Side-chain swaps in a minibinder against a bacterial DUF1858 domain

The site posed a problem of mixed chemistry. Its mostly helical surface set phenylalanines, methionines and other oily residues beside positively charged lysines and an arginine. A binder had to cover the nonpolar parts without stranding charged groups away from water. The target was a bacterial DUF1858 domain-containing protein, and the starting design was a helical minibinder of 86 residues. All structures and binding outcomes here were computed, and none was measured.

Target sequence: MIQIITANKQETTPVPNNEYNITKDTHIGGLLKEYPYLKDFLISLSPKFEKLNSPFFKTMAGVATLEMISARGGFQVLDLIDKIVEEINRKQG

Starting binder: SREERRLIRDLMRALRMLVRFYRYEMLGEEEEEEEEEPITEESMERLGERAERLIKRARRYDNRELRRIIRAMERTVDAMMDAPNN

Backbone model:
């Protein structure tokens, strides 16, 4: 099972260097509260993430997951998670 | 169970408030009576934080009603994300 190397990459398996427990189901509100610098980082990845600065974002953040915002930004969720983990490692490692 | 029934009630209340915030933001509708919590940056943040905690707890149960309410909240948020940038 773990030997499958195609379409299911990182969907069900632990992500290397994902000690932060960040998954497709991680809520944006909790994520940005823990790592506030990710807001500007995400906006830098795509103009579609500029809604993170919207006044109503604070309510959205409690419901929205990485899966939901990655779909809106045109990212594969696992690619977005990799970028997030890399940025956290850069800032805190 | 009783916790599941409580979660249904609390999630429905959060959904109602989420829809109220959406209508305020998207439609420019005025705030409700003084009995309602005023729409401020603080109350928006509190709703988001509460919704997050409720959804996480609700996901521990295999309960169709809880999933239905969560999907409605997600659809509301999707509509907010589709809104023009202002």
């Amino acid at each position: 099972m773990i030997q499958i190397i195609t379409a299911n990459k990182q969907e069900t398996t632990p992500v290397p260097n994902n000690e932060y427990n960040i998954t497709k189901d991680t809520h944006i509100g909790g994520l940005l509260k823990e790592y506030p610098y990710l807001k500007d980082f995400l906006i830098s990845l795509s103009p579609k993430f500029e809604k993170l600065n919207s006044p109503f974002f604070k309510t959205m953040a409690g419901v929205a997951t990485l899966e939901m915002i990655s779909a809106r930004g045109g990212f594969q969720v696992l690619d977005l998670i990799d970028k997030i983990v890399e940025e956290i490692n850069r800032k805190q490692g | 169970s009783r916790e599941e029934r409580r979660l249904i009630r609390d999630l429905m209340r959060a959904l109602r408030m989420l829809v109220r915030f959406y209508r305020y933001e998207m439609l420019g509708e005025e705030e409700e009576e003084e009995e309602e919590e005023p729409i401020t940056e603080e109350s928006m943040e509190r709703l988001g934080e509460r919704a997050e905690r409720l959804i996480k707890r609700a996901r521990r149960y295999d309960n169709r009603e809880l999933r239905r309410i969560i999907r409605a909240m997600e659809r509301t948020v999707d509509a907010m994300m589709d809104a023009p940038n202002n």

Each candidate was made from the best design so far, called the template, and compared with it. Every swap was in the binder, and was carried forward only if its candidate became the template.

1. Within the binder, the swap of glutamate 74 to asparagine left predicted affinity about unchanged. On the third helix, the shorter, neutral side chain lay against target Met68 as glutamate had, although binder Met80 lost touch with target Phe56. The negative charge at 74 appeared dispensable.

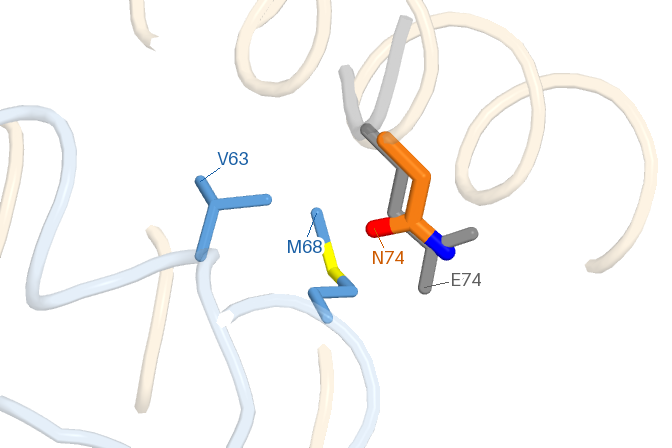
Glutamate 74 to asparagine is shown near target Val63 and Met68, with the old side chain gray, the new one orange and target residues blue. Only one of the repeated predictions is pictured each time, with dashes for its possible hydrogen bonds; the discussion ignores those that don't recur across predictions.

2. Computationally, the binder carrying leucine 18 to lysine bound much less favorably than the template. On the first helix, leucine had only grazed target Thr59 and Val63. Lysine hydrogen-bonded to the backbone of Thr59, but binder Glu52 and Ile55 lost contact with target His27, and Glu52 lost its bond to target Gly30. A charge in this largely nonpolar spot probably disturbed the fit more than new contacts could repay.

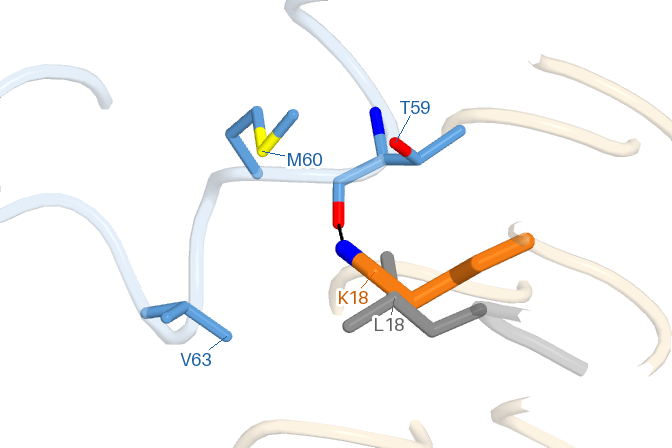
Leucine 18 to lysine is shown with target Thr59, Met60 and Val63.

3. With methionine 44 to tryptophan and methionine 81 to glutamine, predicted affinity fell sharply. On the second helix, Trp44 gave up methionine's contact with target Phe56, while its backbone bonded to target Thr59. On the third, Gln81 stayed against target Arg72 and also reached target Met60. Binder Met80 left Phe56 too. Poorer coverage of that ring, or a polar amide beside Met60, could have been responsible.

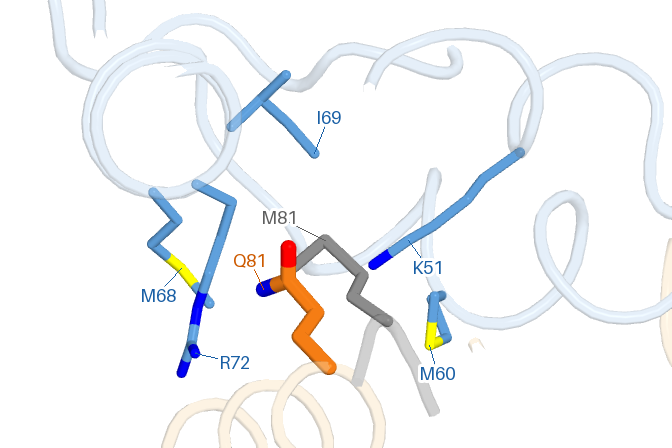
Methionine 81 to glutamine is shown with target Lys51, Met60, Met68, Ile69 and Arg72.

4. Phenylalanine 21 to leucine, compared with the template, was predicted to enhance affinity. Phenylalanine on the first helix had rested on target Thr59, whereas leucine reached both Thr59 and target Phe56. Binder Tyr24 also met Phe56 as Met80 left it, and binder Glu41 met target Lys58. The smaller, branched side chain seemed to let the helix settle more snugly. This candidate became the template.

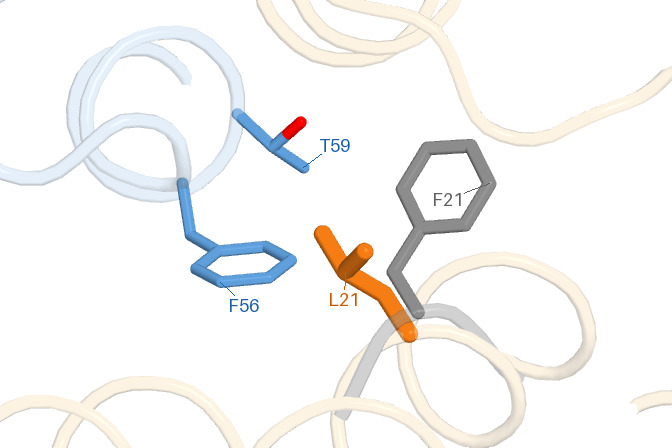
Phenylalanine 21 to leucine is shown with target Phe56 and Thr59.

5. The next candidate paired glutamate 41 to aspartate with leucine 47 to phenylalanine, and was modelled as a looser binder than the template. Both lay on the second helix. The shorter Asp41 hardly reached target Lys58, and Phe47 merely kept leucine's contact with target Thr59. Binder Glu52 gained a backbone bond with target Gly62, but binder Met44 lost its hold on target Pro55 and its bond to Thr59. Either lost reach or added bulk might have shifted the helix.

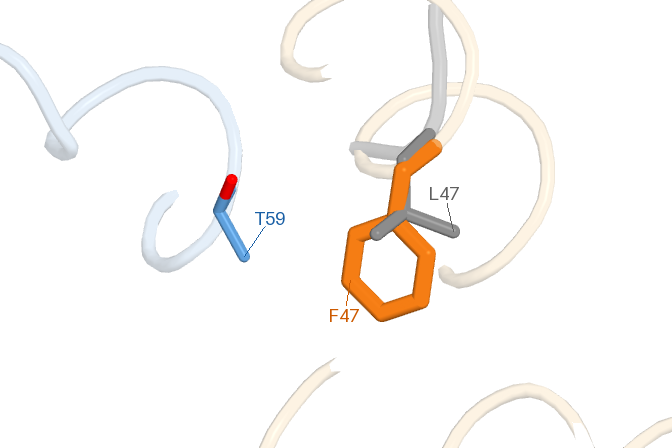
Leucine 47 to phenylalanine is shown with target Thr59.

6. Within the binder, swapping methionine 81 to glutamine and asparagine 86 to aspartate decreased predicted affinity. In this template Met81 had touched target Met68 and Arg72. Glutamine kept only the Arg72 contact, adding a bond from its backbone to target Lys51, and binder Val77 also left Met68. At the chain's end, Asp86 lost asparagine's faint contacts with target Lys51 and Ser54. Gln81 had now appeared in two poorer pairs, suggesting without proof that the position suited a nonpolar group.

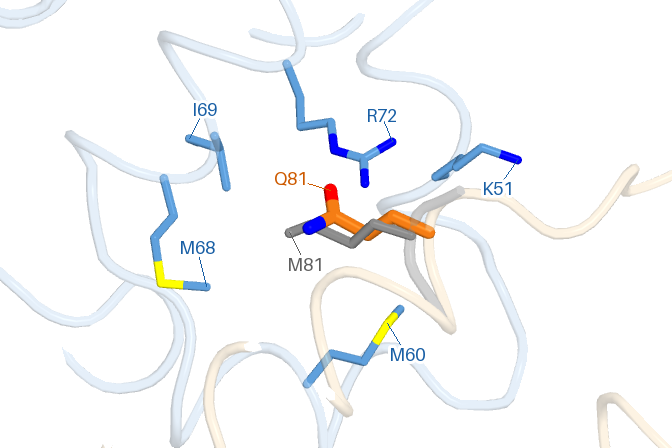
Methionine 81 to glutamine is shown among target Lys51, Met60, Met68, Ile69 and Arg72.

7. Computationally, the binder carrying leucine 21 to alanine and glutamate 45 to aspartate bound less favorably than the template. Alanine still touched target Phe56 but no longer reached target Thr59. On the second helix, Asp45 lay against target Lys58 as glutamate had, though binder Glu41 lost that contact. A lone methyl group at 21 plausibly left space unfilled, but the pairing prevented firm blame.

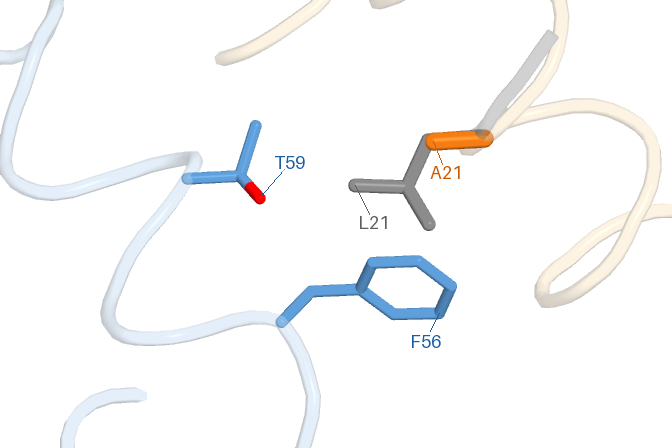
Leucine 21 to alanine is shown with target Phe56 and Thr59.

8. With glutamate 45 to aspartate and alanine 83 to aspartate, predicted affinity stayed about where it was. Asp45 kept its contact with target Lys58 and added a salt bridge to target Lys33. In the binder's tail, Asp83 lost the bond that alanine's backbone had made to target Lys51. These effects may have cancelled, or both been small. The tolerance of Asp45 here pointed toward Ala21 as the previous candidate's problem.

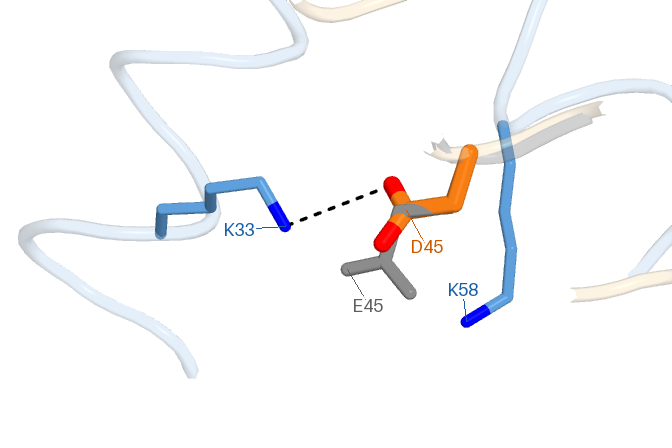
Glutamate 45 to aspartate is shown with target Lys33 and Lys58.

9. Aspartate 78 to leucine, compared with the template, was predicted to preserve affinity. On the third helix, aspartate had lain against target Arg72, with a salt bridge and a bond from its backbone. Leucine traded all this for contact with target Met68. Nonpolar packing apparently made up for the ion pair, which water would have weakened if it was exposed.

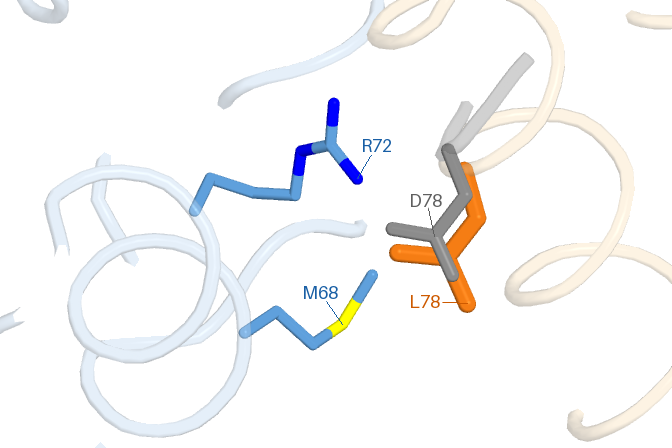
Aspartate 78 to leucine is shown with target Met68 and Arg72.

10. The next candidate joined glutamate 29 to valine with methionine 81 to phenylalanine, and was modelled as a tighter binder than the template. Loop position 29 made no lasting contact in either form. Where Met81 had touched target Met68 and Arg72, the ring met target Lys51, Phe57, Met60, Ile69 and Arg72. Lys51 also gained a salt bridge from binder Glu25 and a bond from the backbone of binder Met80. Filling a largely nonpolar pocket was the likeliest explanation, though neither swap was tried alone. Both entered the template.

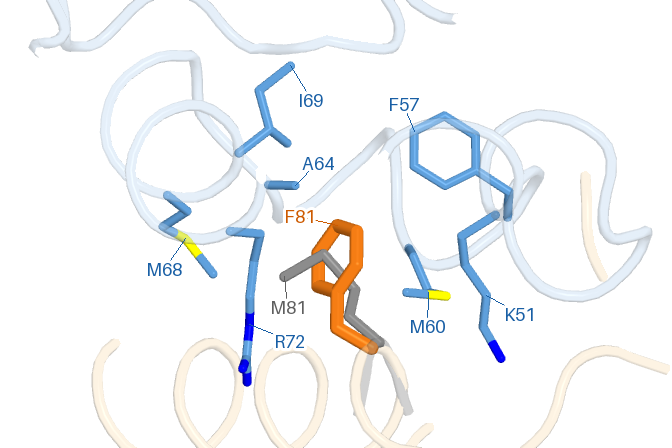
Methionine 81 to phenylalanine is shown with target Lys51, Phe57, Met60, Ala64, Met68, Ile69 and Arg72.

11. Within the binder, swapping glutamate 52 to aspartate and aspartate 78 to leucine greatly decreased predicted affinity. On the second helix, Glu52 had touched target His27 and Gly62 and hydrogen-bonded to the backbone of target Gly30. Aspartate, one carbon shorter, kept only Gly62, and binder Ile55 also left His27. Leu78 lay against target Met68 and Arg72 without the salt bridge. Since Leu78 alone had been tolerated in an earlier template, lost reach at 52 was the probable cause.

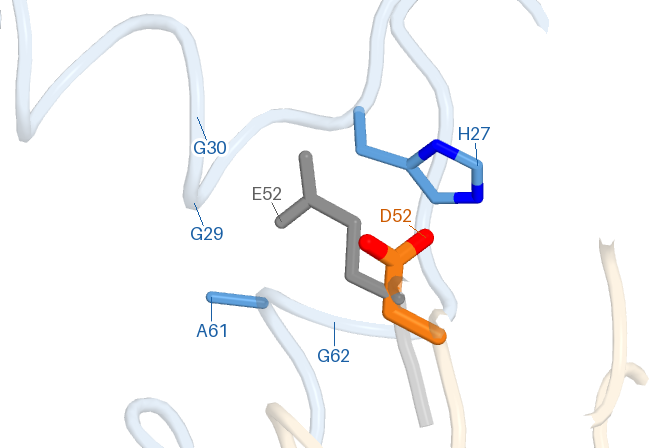
Glutamate 52 to aspartate is shown with target His27, Gly29, Gly30, Ala61 and Gly62.

12. Computationally, the binder carrying asparagine 85 to aspartate bound comparably to the template. Both versions of this tail residue only brushed target Lys51. The added negative charge formed no salt bridge, suggesting that merely placing an acid near a lysine achieved little.

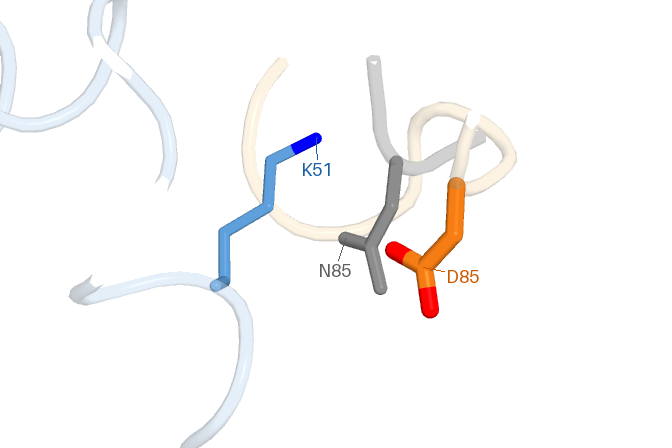
Asparagine 85 to aspartate is shown with target Lys51.

13. With glutamate 74 to phenylalanine, predicted affinity fell. The ring kept the contact with target Met68 and added target Val63, but binder Val77 lost touch with Met68. Because the small Asn74 had been tolerated, crowding seemed a better explanation than the loss of charge.

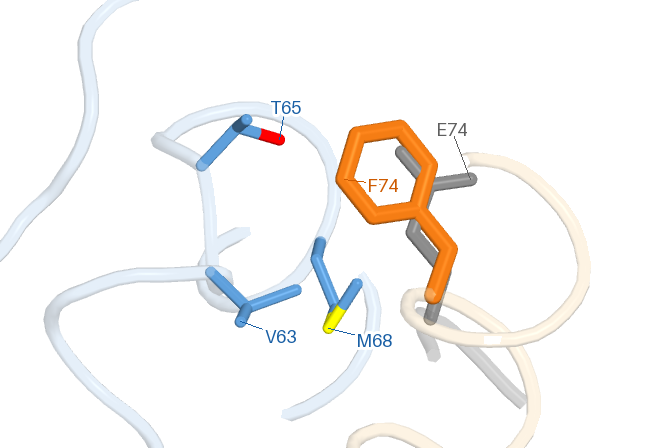
Glutamate 74 to phenylalanine is shown with target Val63, Thr65 and Met68.

14. Methionine 80 to leucine with asparagine 85 to tyrosine, compared with the template, was predicted to reduce affinity greatly. On the third helix, Leu80 still touched target Met60 but lost the bond from its backbone to target Lys51. Tyr85 pressed against that lysine, which asparagine had only brushed. Binder Glu25 lost its salt bridge to Lys51, and binder Val77 left target Met68. Either the branched leucine or the bulky tyrosine could have upset the arrangement around the lysine.

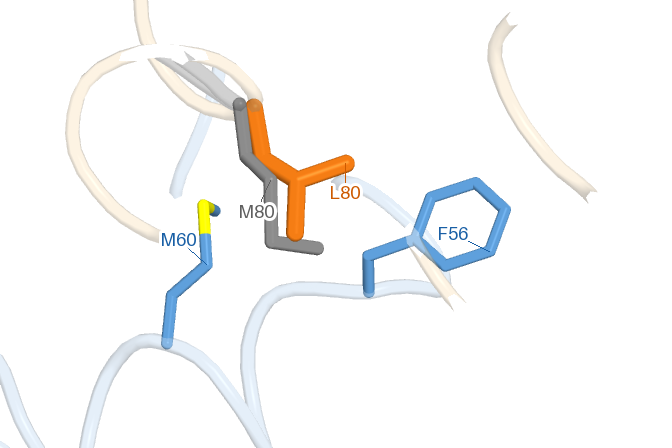
Methionine 80 to leucine is shown with target Phe56 and Met60.

15. The next candidate combined glutamate 74 to arginine with valine 77 to serine, and was modelled as a far looser binder than the template. Glu74 had touched target Met68, and Val77, a helical turn away, had rested on target Met60, Val63 and Met68. The new complex could not be placed reliably, so its contacts were unknown. Serine would cover that oily patch poorly, and arginine added positive charge facing an already positive site, but these remained conjectures.

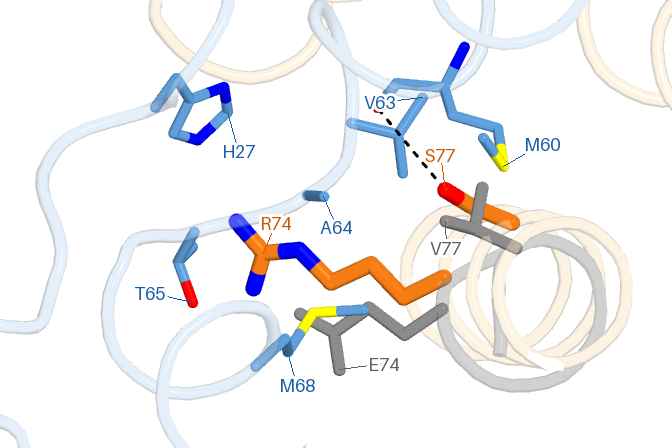
Valine 77 to serine and glutamate 74 to arginine are shown with target His27, Met60, Val63, Ala64, Thr65 and Met68.

16. Within the binder, swapping glutamate 74 to glutamine and phenylalanine 81 to tryptophan increased predicted affinity. Gln74 lay against target Met68 as before. Trp81 kept all of phenylalanine's partners and reached target Phe49 and Leu52 too, while binder Asp78 regained its packing against target Arg72. The larger ring probably filled the pocket more completely, though a contribution from glutamine could not be excluded. Both swaps entered the template.

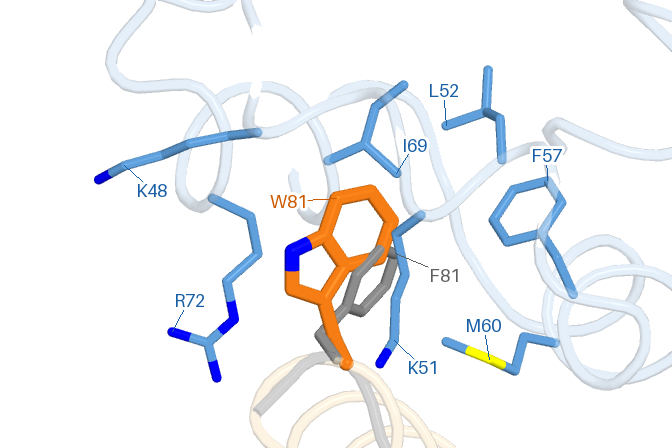
Phenylalanine 81 to tryptophan is shown with target Lys48, Lys51, Leu52, Phe57, Met60, Ile69 and Arg72.

17. Computationally, the binder carrying glutamate 25 to tyrosine and methionine 44 to glutamate bound less favorably than the template. On the first helix, Tyr25 stayed against target Phe56 but gave up the salt bridge to target Lys51. Glu44 kept the bond from its backbone to target Thr59 but lost methionine's packing on target Pro55 and Phe56. Binder Met26 and Met80 replaced Leu21 and Tyr24 against Phe56. The missing ion pair and the charge beside a nonpolar patch were both plausible costs.

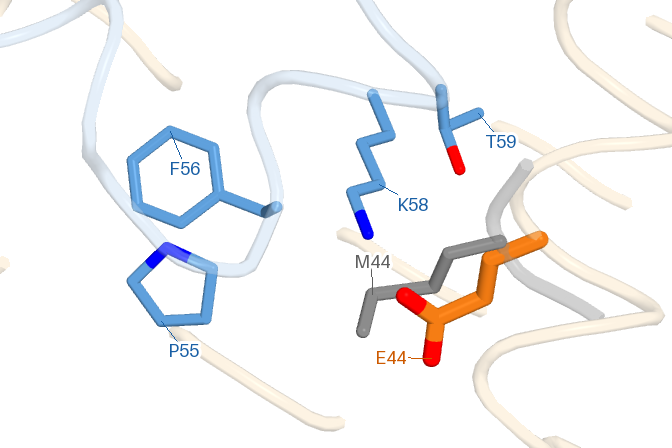
Methionine 44 to glutamate is shown with target Pro55, Phe56, Lys58 and Thr59.

18. With glutamate 41 to glutamine, predicted affinity stayed roughly level. Glutamate had lain against target Lys58, whereas the amide hydrogen-bonded to the backbone of target Pro55. Elsewhere, binder Met80 met target Phe56 and binder Trp81 left target Phe57. The exchange seemed even, so the charge at 41 was apparently not essential.

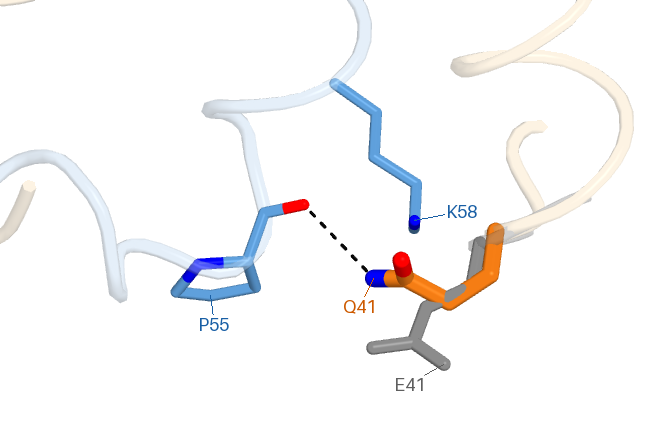
Glutamate 41 to glutamine is shown with target Pro55 and Lys58.

19. Leucine 21 to tyrosine, compared with the template, was predicted to reduce affinity. Tyrosine touched target Phe56 and Thr59 as leucine had, so the local contacts did not explain the result. However, binder Trp81 lost contact with target Phe57 and Met60. An aromatic ring at 21 may have propped the binder away from the target, consistent with leucine's earlier advantage over phenylalanine.

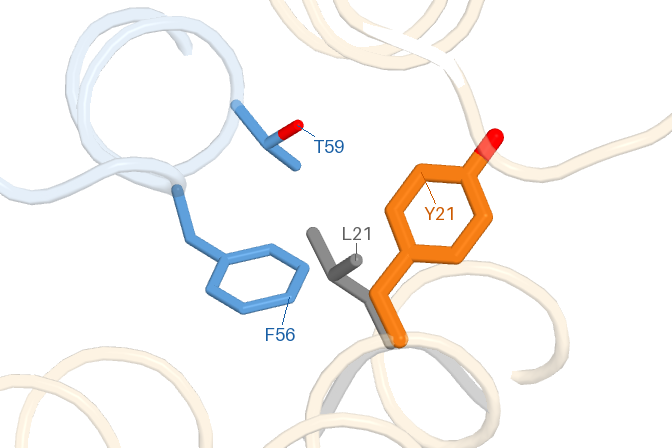
Leucine 21 to tyrosine is shown with target Phe56 and Thr59.

The best design overall was candidate 16, which carried Leu21, Val29, Gln74 and Trp81. Its interface was modelled with confidence, and it was predicted to bind far better than the starting design.

Final binder: SREERRLIRDLMRALRMLVRLYRYEMLGVEEEEEEEEPITEESMERLGERAERLIKRARRYDNRELRRIIRAMQRTVDAMWDAPNN

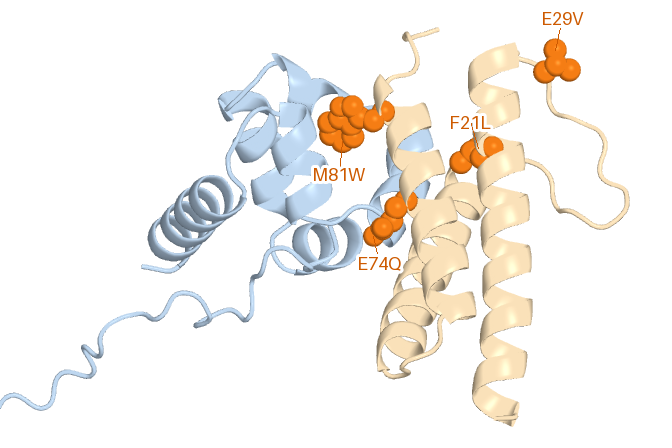
The whole final complex is shown with the target pale blue, the binder pale orange and the side chains that differ from the start as orange spheres.

The predictions favored nonpolar side chains sized to their surroundings. A large aromatic at binder position 81, best of all tryptophan, suited the pocket lined by target Phe49, Leu52, Phe57, Met60 and Ile69. The medium-sized leucine at binder position 21 suited target Phe56 and Thr59. Binder Met44 covered target Pro55 and Phe56, and binder Val77 and Met80 lay on the patch around target Met60. Except at 21, this evidence came from paired swaps.

Among polar groups, the predictions favored a full-length glutamate at binder position 52, reaching target His27 and the Gly30 backbone, and a modest polar residue at 74. Designs that lost the salt bridge from binder Glu25 to target Lys51 fared worse, while binder positions 41, 45 and 78 tolerated some change. The swaps to avoid were lysine at 18, aromatic rings at 21 or 74 and, less certainly, alanine at 21, aspartate at 52 and polar replacements at 44, 77 or 81.